Scientist: The target is the bacterial large ribosomal subunit protein uL22: MIAKAKAFFVRISPYKLRLVADLVRGKNAEEALRTIPFVNKKGAKIVGEVLKSAIANAMNEGDASLHEDELFISRIIVDGGPTMARFKAGAQGRVKPFKHRTSHICIELDRKKN

The starting nanobody, numbered sequentially along its chain, is: QVQLQESGGGLVQAGGSLRLSCAASGSIFSIGILTWYRQAPGKQREWVATMNKKGRTEYASSVEGRFTLSRDNAKNTVYLQMNSLKPEDTAVYYCNLWLKNDDYWGQGTQVTVSS

Predicted starting complex, target first:
């Protein structure tokens, strides 16, 4: 493991976020960062921002011979966060409660062996 | 570098209380994010509570109102006060510190709540 990044309390359910995480798990980091903006899923923006942060951390903390194209996504971990009570307008202009799930996500990068 | 040590676990009857401690090797809780997780046998790890750098706390709905985080900066320790314990709270409890883009984990402390 070369570097990682986390986001806490992101406003998406763990199930939905894991669906996007599965699309990029194990892939080349630069390739994933290039393709994620075209993924039409709510979690794609979140995964993209955390991935960008992890790449930046790797480039700042890695040795001088490390090239960005050598990084791959070695792990993505999605934990459940708090379930929050939220409100939205109803049909008659009333505010009604609903529950909204949150998540914590960590992306780990490592250097490719090939 | 950073070492975390959990303590305070044990066996307690339902309705009882325990206070878990997470002690660190330096004055680092004001510059990192501390999280308690728990893992029961055969289950996935569950987020329990988080304290941010400024001391603001958030809790899982399953423990809100029963568990309280607090911090003693002089002792470099964060406490998890667990009241009104239920058998469902039985798990190994882990503290985690997210600091300078890295995770630091304790070894865990067993909490067992008997009915």
């Amino acid at each position: 493991m070369i570097a990682k990044a986390k986001a806490f309390f992101v406003r998406i359910s763990p199930y939905k976020l894991r669906l996007v995480a599965d699309l990029v798990r194990g892939k080349n980091a630069e390739e994933a960062l290039r393709t994620i903006p075209f993924v039409n899923k709510k979690g794609a923006k979140i995964v993209g921002e955390v991935l960008k942060s992890a790449i930046a951390n790797a480039m700042n903390e890695g040795d001088a011979s490390l090239h960005e194209d050598e990084l791959f996504i070695s792990r993505i971990i999605v934990d459940g966060g708090p379930t929050m009570a939220r409100f939205k307008a109803g049909a008659q202009g009333r505010v009604k409660p609903f529950k909204h799930r949150t998540s914590h996500i960590c992306i780990e990068l490592d250097r490719k062996k090939n | 570098q950073v070492q975390l040590q959990e303590s305070g676990g044990g066996l307690v009857q339902a309705g009882g209380s325990l206070r878990l401690s997470c002690a660190a090797s330096g004055s680092i809780f004001s510059i990192g994010i501390l999280t308690w997780y728990r893992q029961a046998p055969g289950k996935q790890r569950e987020w329990v509570a988080t304290m941010n750098k400024k001391g603001r706390t958030e809790y899982a709905s399953s423990v809100e109102g029963r568990f309280t985080l607090s911090r003693d900066n002089a002792k470099n320790t964060v406490y998890l006060q667990m009241n009104s314990l239920k058998p469902e709270d039985t798990a190994v409890y882990y503290c985690n510190l997210w600091l300078k883009n890295d995770d630091y984990w304790g070894q865990g402390t067993q909490v067992t709540v008997s009915s």

Colleague: All structures and binding effects here are computed predictions, not measurements.

Scientist: Does the binder's Ile28 to Val variant bind less well than the starting design?

Colleague: No, it is predicted to bind better, and becomes the reference. Neither side chain at this CDR1 position makes a lasting contact, and the binder's Trp47 stops packing against target Phe9, so the contacts don't explain the gain.

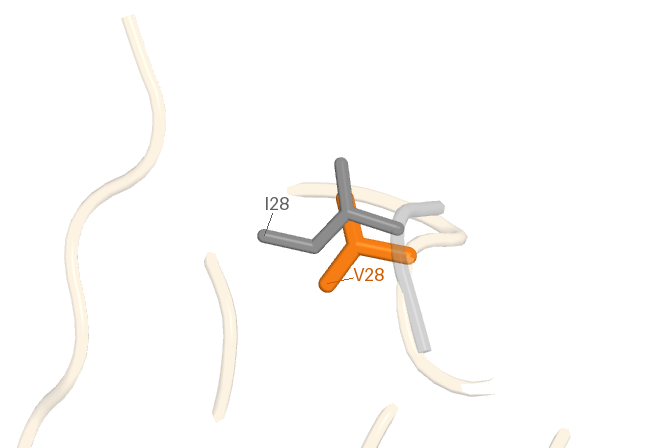
Ile28 to Val, with the old side chain gray and the new one orange; target residues, blue in these close-ups, are too distant to appear. The close-ups each come from a single predicted structure, whose polar contacts are dashed; the text follows the consensus of the predictions, so the two can differ.

Scientist: I'm curious whether Ile33 to Val, also in CDR1, leaves the target bound more firmly.

Colleague: No, far less firmly in the prediction. Ile33 rests against target Phe8, and with valine no reliable binding pose emerges. Valine is a carbon shorter, which may weaken that hydrophobic contact in this particular setting.

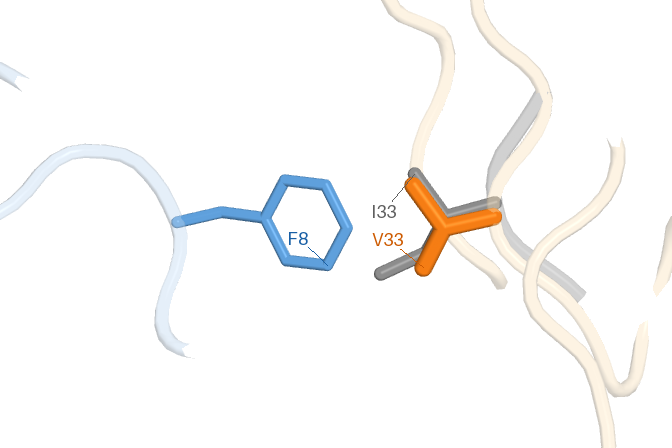
Ile33 to Val, with target Phe8.

Scientist: Do Asn52 to Asp, Thr57 to Ile and Asp102 to Glu together reduce the binder's affinity?

Colleague: No, predicted affinity increases, and all three enter the reference. The CDR2 positions, 52 and 57, have no consistent contact before or after. In CDR3, Asp102 forms a salt bridge with target Lys4, whereas Glu102 loses it and lies near the like-charged target Glu61. That looks unfavorable, so the gain is unexplained, and no single substitution can take credit.

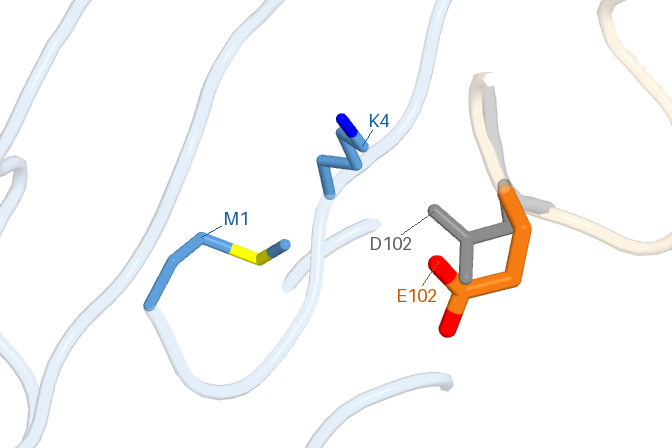
Asp102 to Glu, with target Met1 and Lys4.

Scientist: Is Glu58 to Tyr in CDR2 an upgrade?

Colleague: No, a large predicted downgrade. Glu58 lies against target Phe9 and Pro82. Tyrosine keeps Phe9 and trades Pro82 for Met84, while the binder's Trp47 loses its hydrogen bond to target His104. The ring may be too bulky here, or the negative charge may matter.

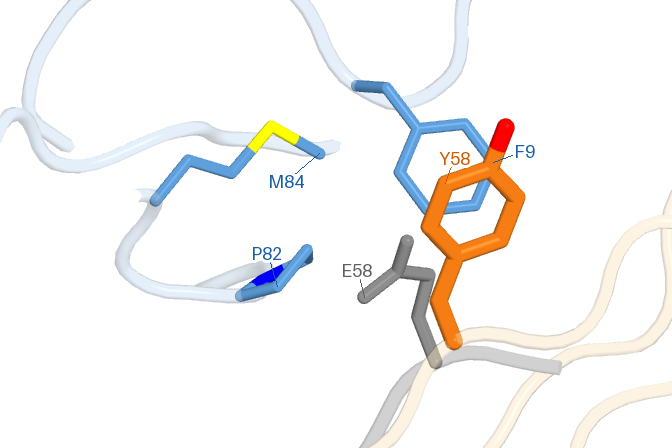
Glu58 to Tyr, with target Phe9, Pro82 and Met84.

Scientist: True or false: Thr35 to Phe with Trp98 to Asp makes a weaker binder.

Colleague: True, it is predicted to be much weaker, with no dependable pose. Thr35 in CDR1 only grazes target Phe8, but Trp98 in CDR3 spreads across the target strand at Lys4, Ala5, Lys6 and Phe8. Aspartate suits lysines in charge but cannot replace that broad surface. The bulky Phe35 could also contribute.

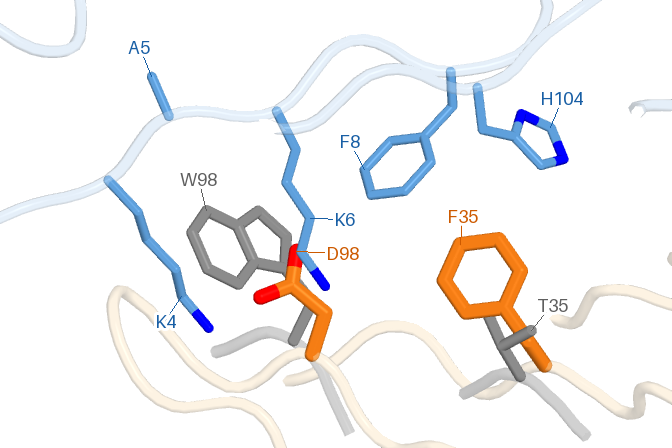
Trp98 to Asp and Thr35 to Phe, with target Lys4, Ala5, Lys6, Phe8 and His104.

Scientist: Does the design with Ile33 to Val and Trp98 to Asp bind less well than the reference?

Colleague: Yes, far less well by prediction, and its placement is uncertain. Both original side chains lean on target Phe8, so shrinking them together plausibly strips away much of that ring's cover.

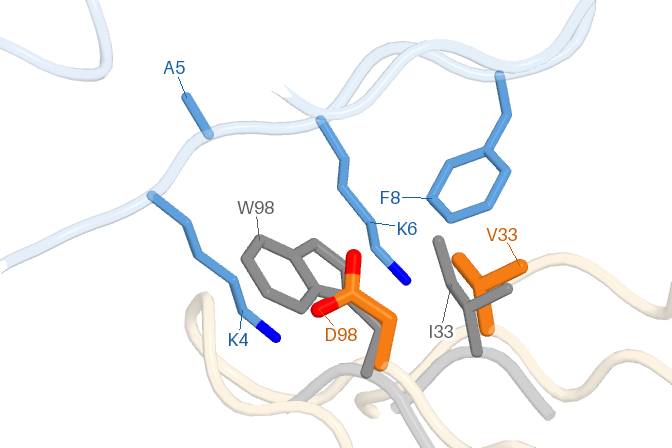
Trp98 to Asp and Ile33 to Val, with target Lys4, Ala5, Lys6 and Phe8.

Scientist: I'd appreciate your insight on whether Tyr59 to Met, Trp98 to Glu and Asn101 to Ser hold the target more firmly.

Colleague: No, the modelled hold is much looser, without a trustworthy pose. Tyr59 in CDR2 just brushes target Pro82, and Asn101 in CDR3 lightly meets target Lys4 and Asn57. Trp98 has the most contact to lose, so I suspect another acid is failing to replace its ring, though that substitution isn't isolated.

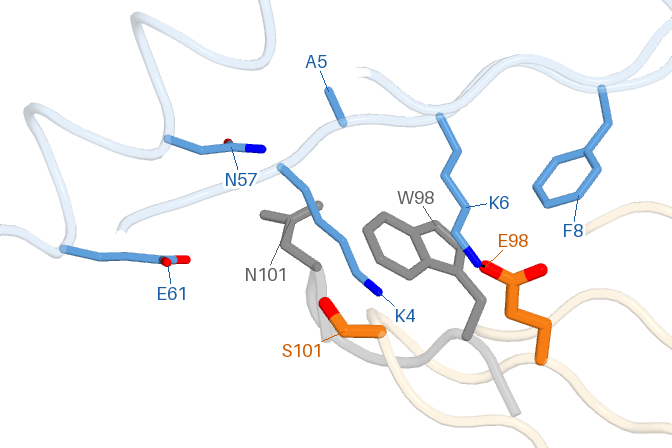
Trp98 to Glu and Asn101 to Ser, with target Lys4, Ala5, Lys6, Phe8, Asn57 and Glu61.

Scientist: Does Tyr59 to Ile alone reduce affinity?

Colleague: Yes, predicted affinity falls sharply. Both side chains only skim target Pro82, so the contacts offer no explanation. Tyrosine might support the nanobody's own structure beside CDR2, which would also make Met59 a suspect in the previous design.

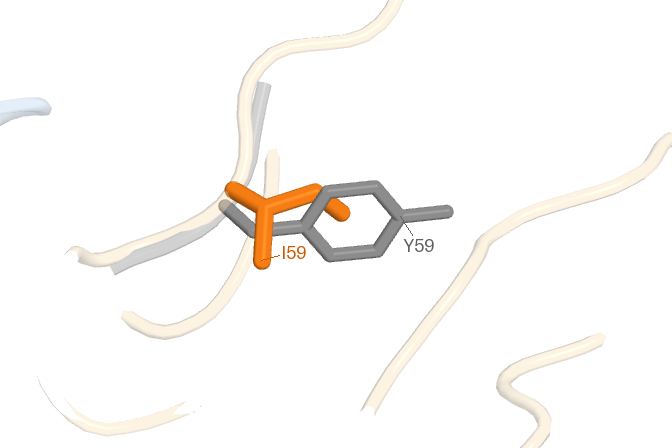
Tyr59 to Ile, with no target residue near enough to be drawn.

Scientist: Is combining Ile33 to Pro, Glu58 to Tyr and Asn101 to Ile an upgrade?

Colleague: No, a steep computed downgrade, with no convincing placement. It alters the binder's contacts with target Phe8 and Phe9 and its light touch on Lys4 and Asn57. Tyr58 already fares badly alone, and proline may constrain CDR1 unhelpfully, but their shares can't be separated.

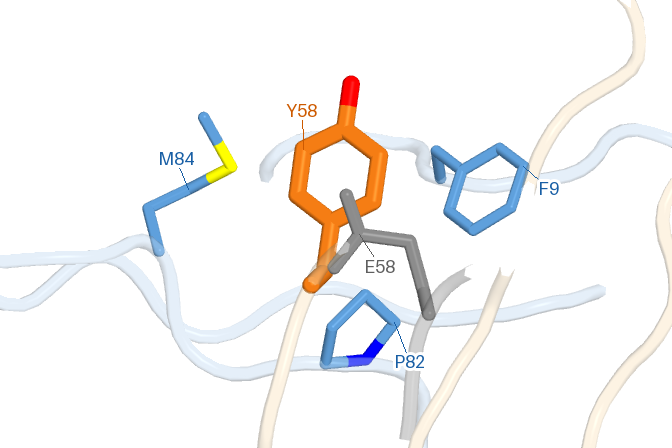
Glu58 to Tyr, with target Phe9, Pro82 and Met84.

Scientist: True or false: Thr50 to Ile weakens binding.

Colleague: True, predicted binding becomes much weaker, and the pose is unresolved. Thr50 in CDR2 sits against target Phe9. Isoleucine might seem a natural partner for an aromatic ring, but it adds bulk and removes a hydroxyl. I infer that this spot needs threonine's small size or its polarity.

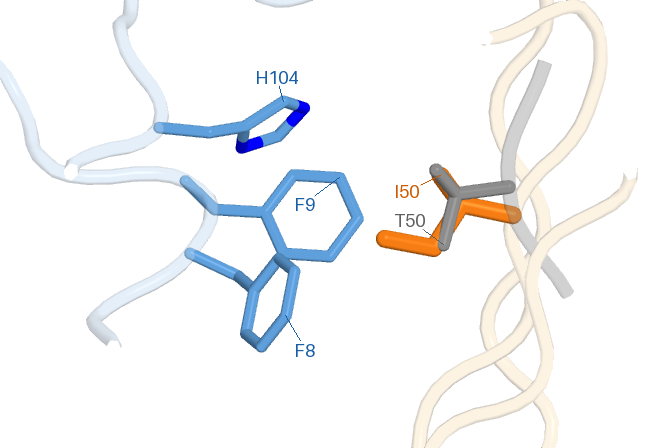
Thr50 to Ile, with target Phe8, Phe9 and His104.

Scientist: Does the variant with Thr35 to Ile, Asn96 to Tyr and Asn101 to Ala bind less well?

Colleague: Yes, it is expected to bind far less well, and no clear pose appears. The original residues make only glancing contacts: Thr35 with target Phe8, Asn96 in CDR3 with target Lys6, and Asn101 with target Lys4 and Asn57. Enlarging the first two might crowd the binding face, but a light contact doesn't prove there is room to fill or reveal which change matters.

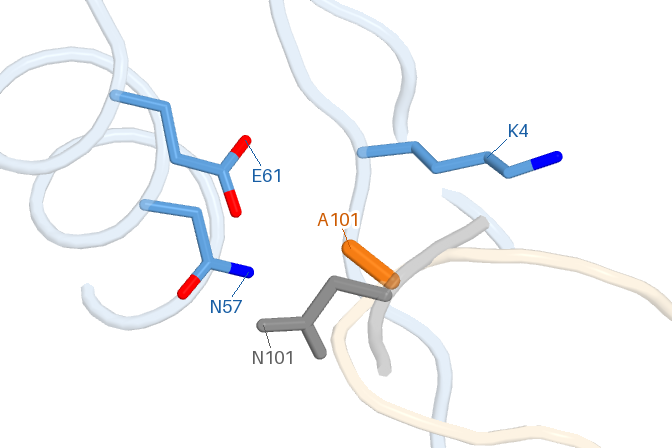
Asn101 to Ala, with target Lys4, Asn57 and Glu61.

Scientist: I wonder whether Ile33 to Val with Glu58 to Val leaves the target more firmly bound.

Colleague: No, much less firmly, the prediction says, with the docking left uncertain. The pair shortens the side chains facing target Phe8 and Phe9. Valine at 58 removes the acid without adding bulk, which hints that polarity matters there, although Val33 confounds the comparison.

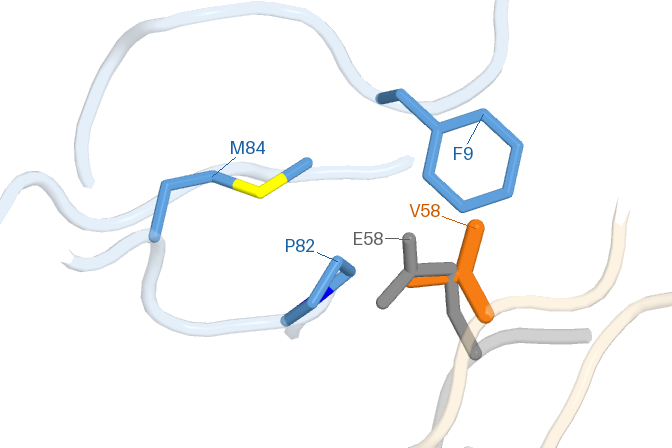
Glu58 to Val, with target Phe9, Pro82 and Met84.

Scientist: Do Thr35 to Ile and Tyr59 to Ile reduce affinity?

Colleague: Yes, computed affinity drops greatly, and there is no credible pose. The original residues sit at the fringes of target Phe8 and Pro82, respectively. Ile59 is already costly alone, so this says little about Ile35 except that it offers no rescue.

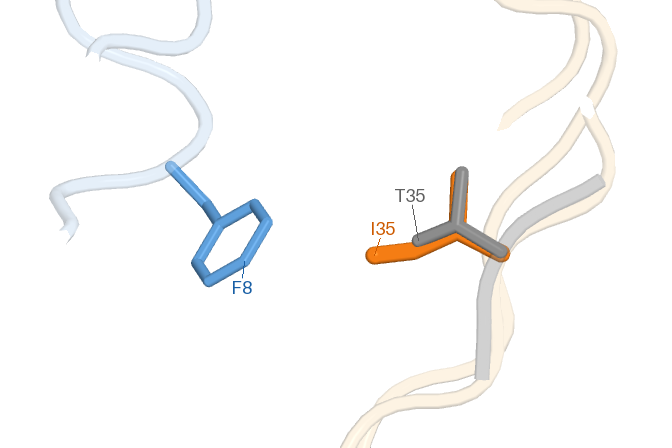
Thr35 to Ile, with target Phe8.

Scientist: Is the set of Ile33 to Met, Glu58 to Tyr and Asp103 to Ser an upgrade?

Colleague: No, a major predicted downgrade, again without a reliable pose. Asp103 in CDR3 rests on target Lys4 and forms salt bridges with both Lys4 and Lys6, which neutral serine cannot do. That is a plausible cost, but the design also carries the unfavorable Tyr58 and puts a more flexible side chain by target Phe8.

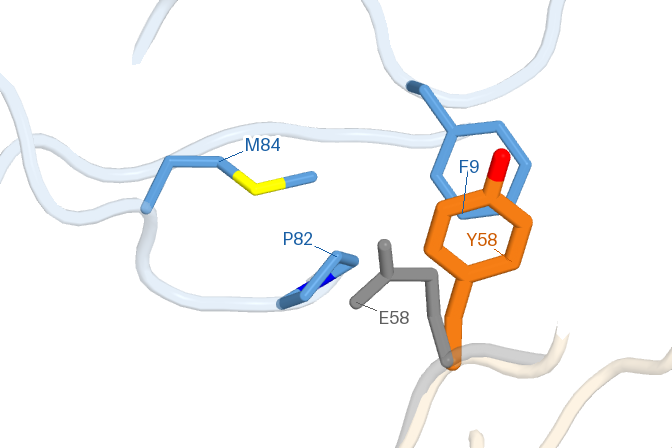
Glu58 to Tyr, laid onto the earlier design's pose, with target Phe9, Pro82 and Met84.

Scientist: True or false: Glu58 to Trp makes a weaker binder.

Colleague: True, far weaker as modelled, and it finds no well-defined position on the target. Like tyrosine, tryptophan replaces an acid with a large neutral ring. Both single substitutions suggest that the site by target Phe9 and Pro82 is poorly suited to aromatic bulk.

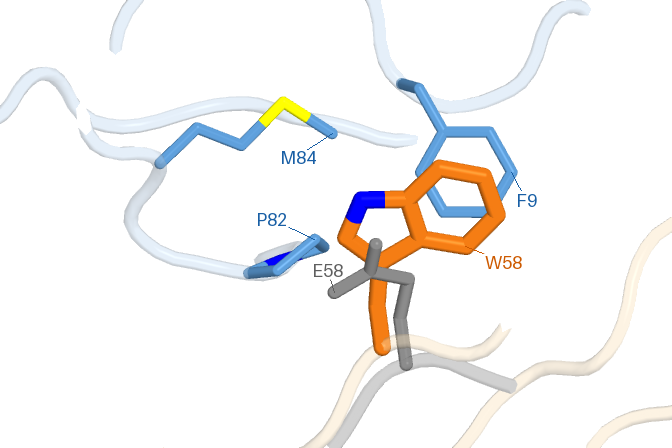
Glu58 to Trp, with target Phe9, Pro82 and Met84.

Scientist: Does the design with Ile33 to Val and Glu58 to Asp bind less well than the reference?

Colleague: No, it is predicted to bind better, and becomes the new reference. The pose shifts, with Val33 still against target Phe8. Asp58 keeps the contact with Phe9, leaves Pro82, packs against His104 and hydrogen-bonds to target Thr102 and His104.

The binder's Trp47 now reaches target Asp79, its Thr50 meets His104, and its Asp52 meets Phe9. In exchange, Trp47 gives up its Pro82 contact and His104 hydrogen bond, and the binder's Arg45 loses its salt bridge to Asp79.

The shorter acid may permit a seating that accommodates Val33, which fares badly in the earlier designs. Asp58 never appears without it, though, so the gain belongs to the pair.

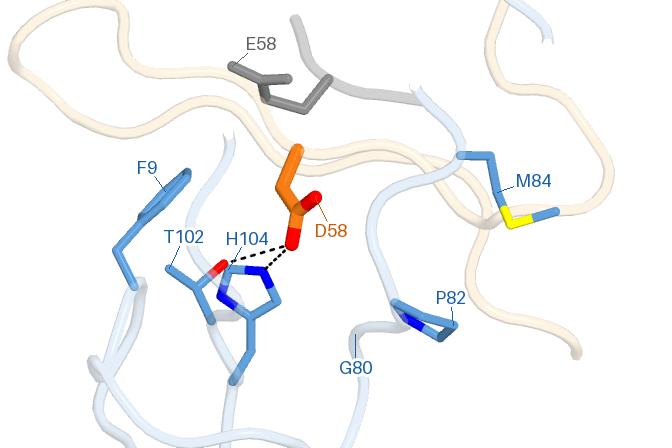
Glu58 to Asp, with target Phe9, Gly80, Pro82, Met84, Thr102 and His104.

Scientist: I'm curious whether Asp52 to Thr, Asp58 to Tyr and Asn101 to Ser bind the target more firmly than this reference.

Colleague: No, far less firmly by prediction, with no secure pose. The design replaces both aspartates touching target Phe9 and changes a faint contact with target Asn57. Losing Asp58's hydrogen bonds to Thr102 and His104 is a likely cause, consistent with tyrosine's earlier showing, but the other substitutions may contribute.

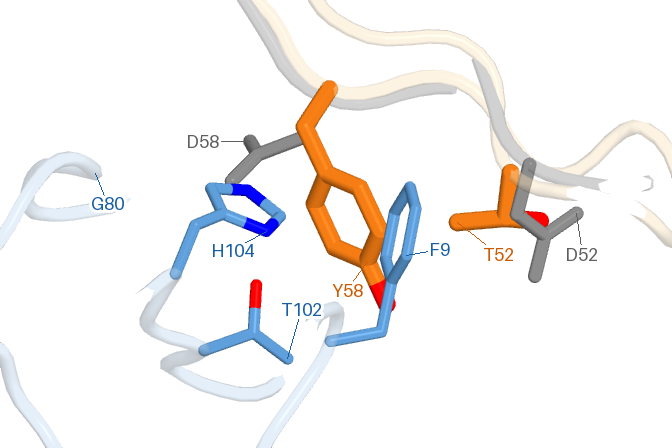
Asp58 to Tyr and Asp52 to Thr, laid onto the earlier design's pose, with target Phe9, Gly80, Thr102 and His104.

Scientist: Which design comes out best overall?

Colleague: The one carrying Ile28 to Val, Ile33 to Val, Asn52 to Asp, Thr57 to Ile, Glu58 to Asp and Asp102 to Glu. It is predicted to bind far better than the start, although its modelled interface is only moderately certain.

Its sequence is: QVQLQESGGGLVQAGGSLRLSCAASGSVFSIGVLTWYRQAPGKQREWVATMDKKGRIDYASSVEGRFTLSRDNAKNTVYLQMNSLKPEDTAVYYCNLWLKNEDYWGQGTQVTVSS

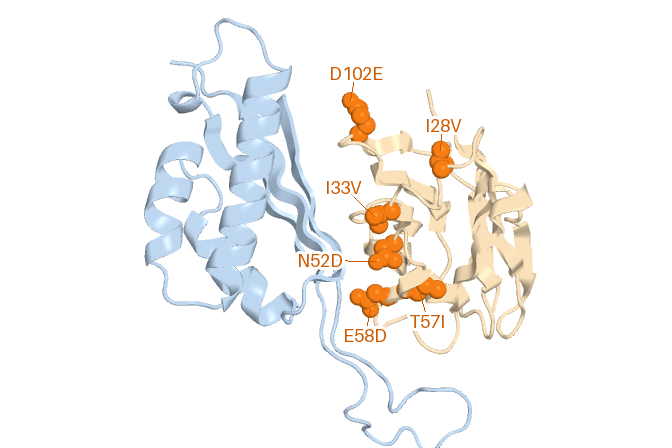
The final complex, with the target pale blue, the binder pale orange and side chains that differ from the start as orange spheres.

Scientist: What does this target want from a binder?

Colleague: The predictions favor close packing around its Phe8 and Phe9, flanked by polar partners. On the binder, Val33, Thr50 and the broad ring of Trp98 cover Phe8, while Thr50, Asp52, Arg56 and Asp58 surround Phe9. Framework Trp47 lies over target Asp79, Gly80 and His104.

Acids fit at specific places: the binder's Asp58 hydrogen-bonds to target Thr102 and His104, Asp103 pairs with Lys4 and Lys6, and framework Glu64 pairs with Lys99.

The predictions favor keeping position 58 short and acidic, Thr50 small and polar, and Tyr59 in place. They argue against aromatics at 58 and isoleucine at 50 or 59. Less directly, since those changes come only in combinations, they disfavor acids replacing Trp98 and larger residues at 35 or 96. Valine at 33 is favored only alongside Asp58, so those positions are best considered together.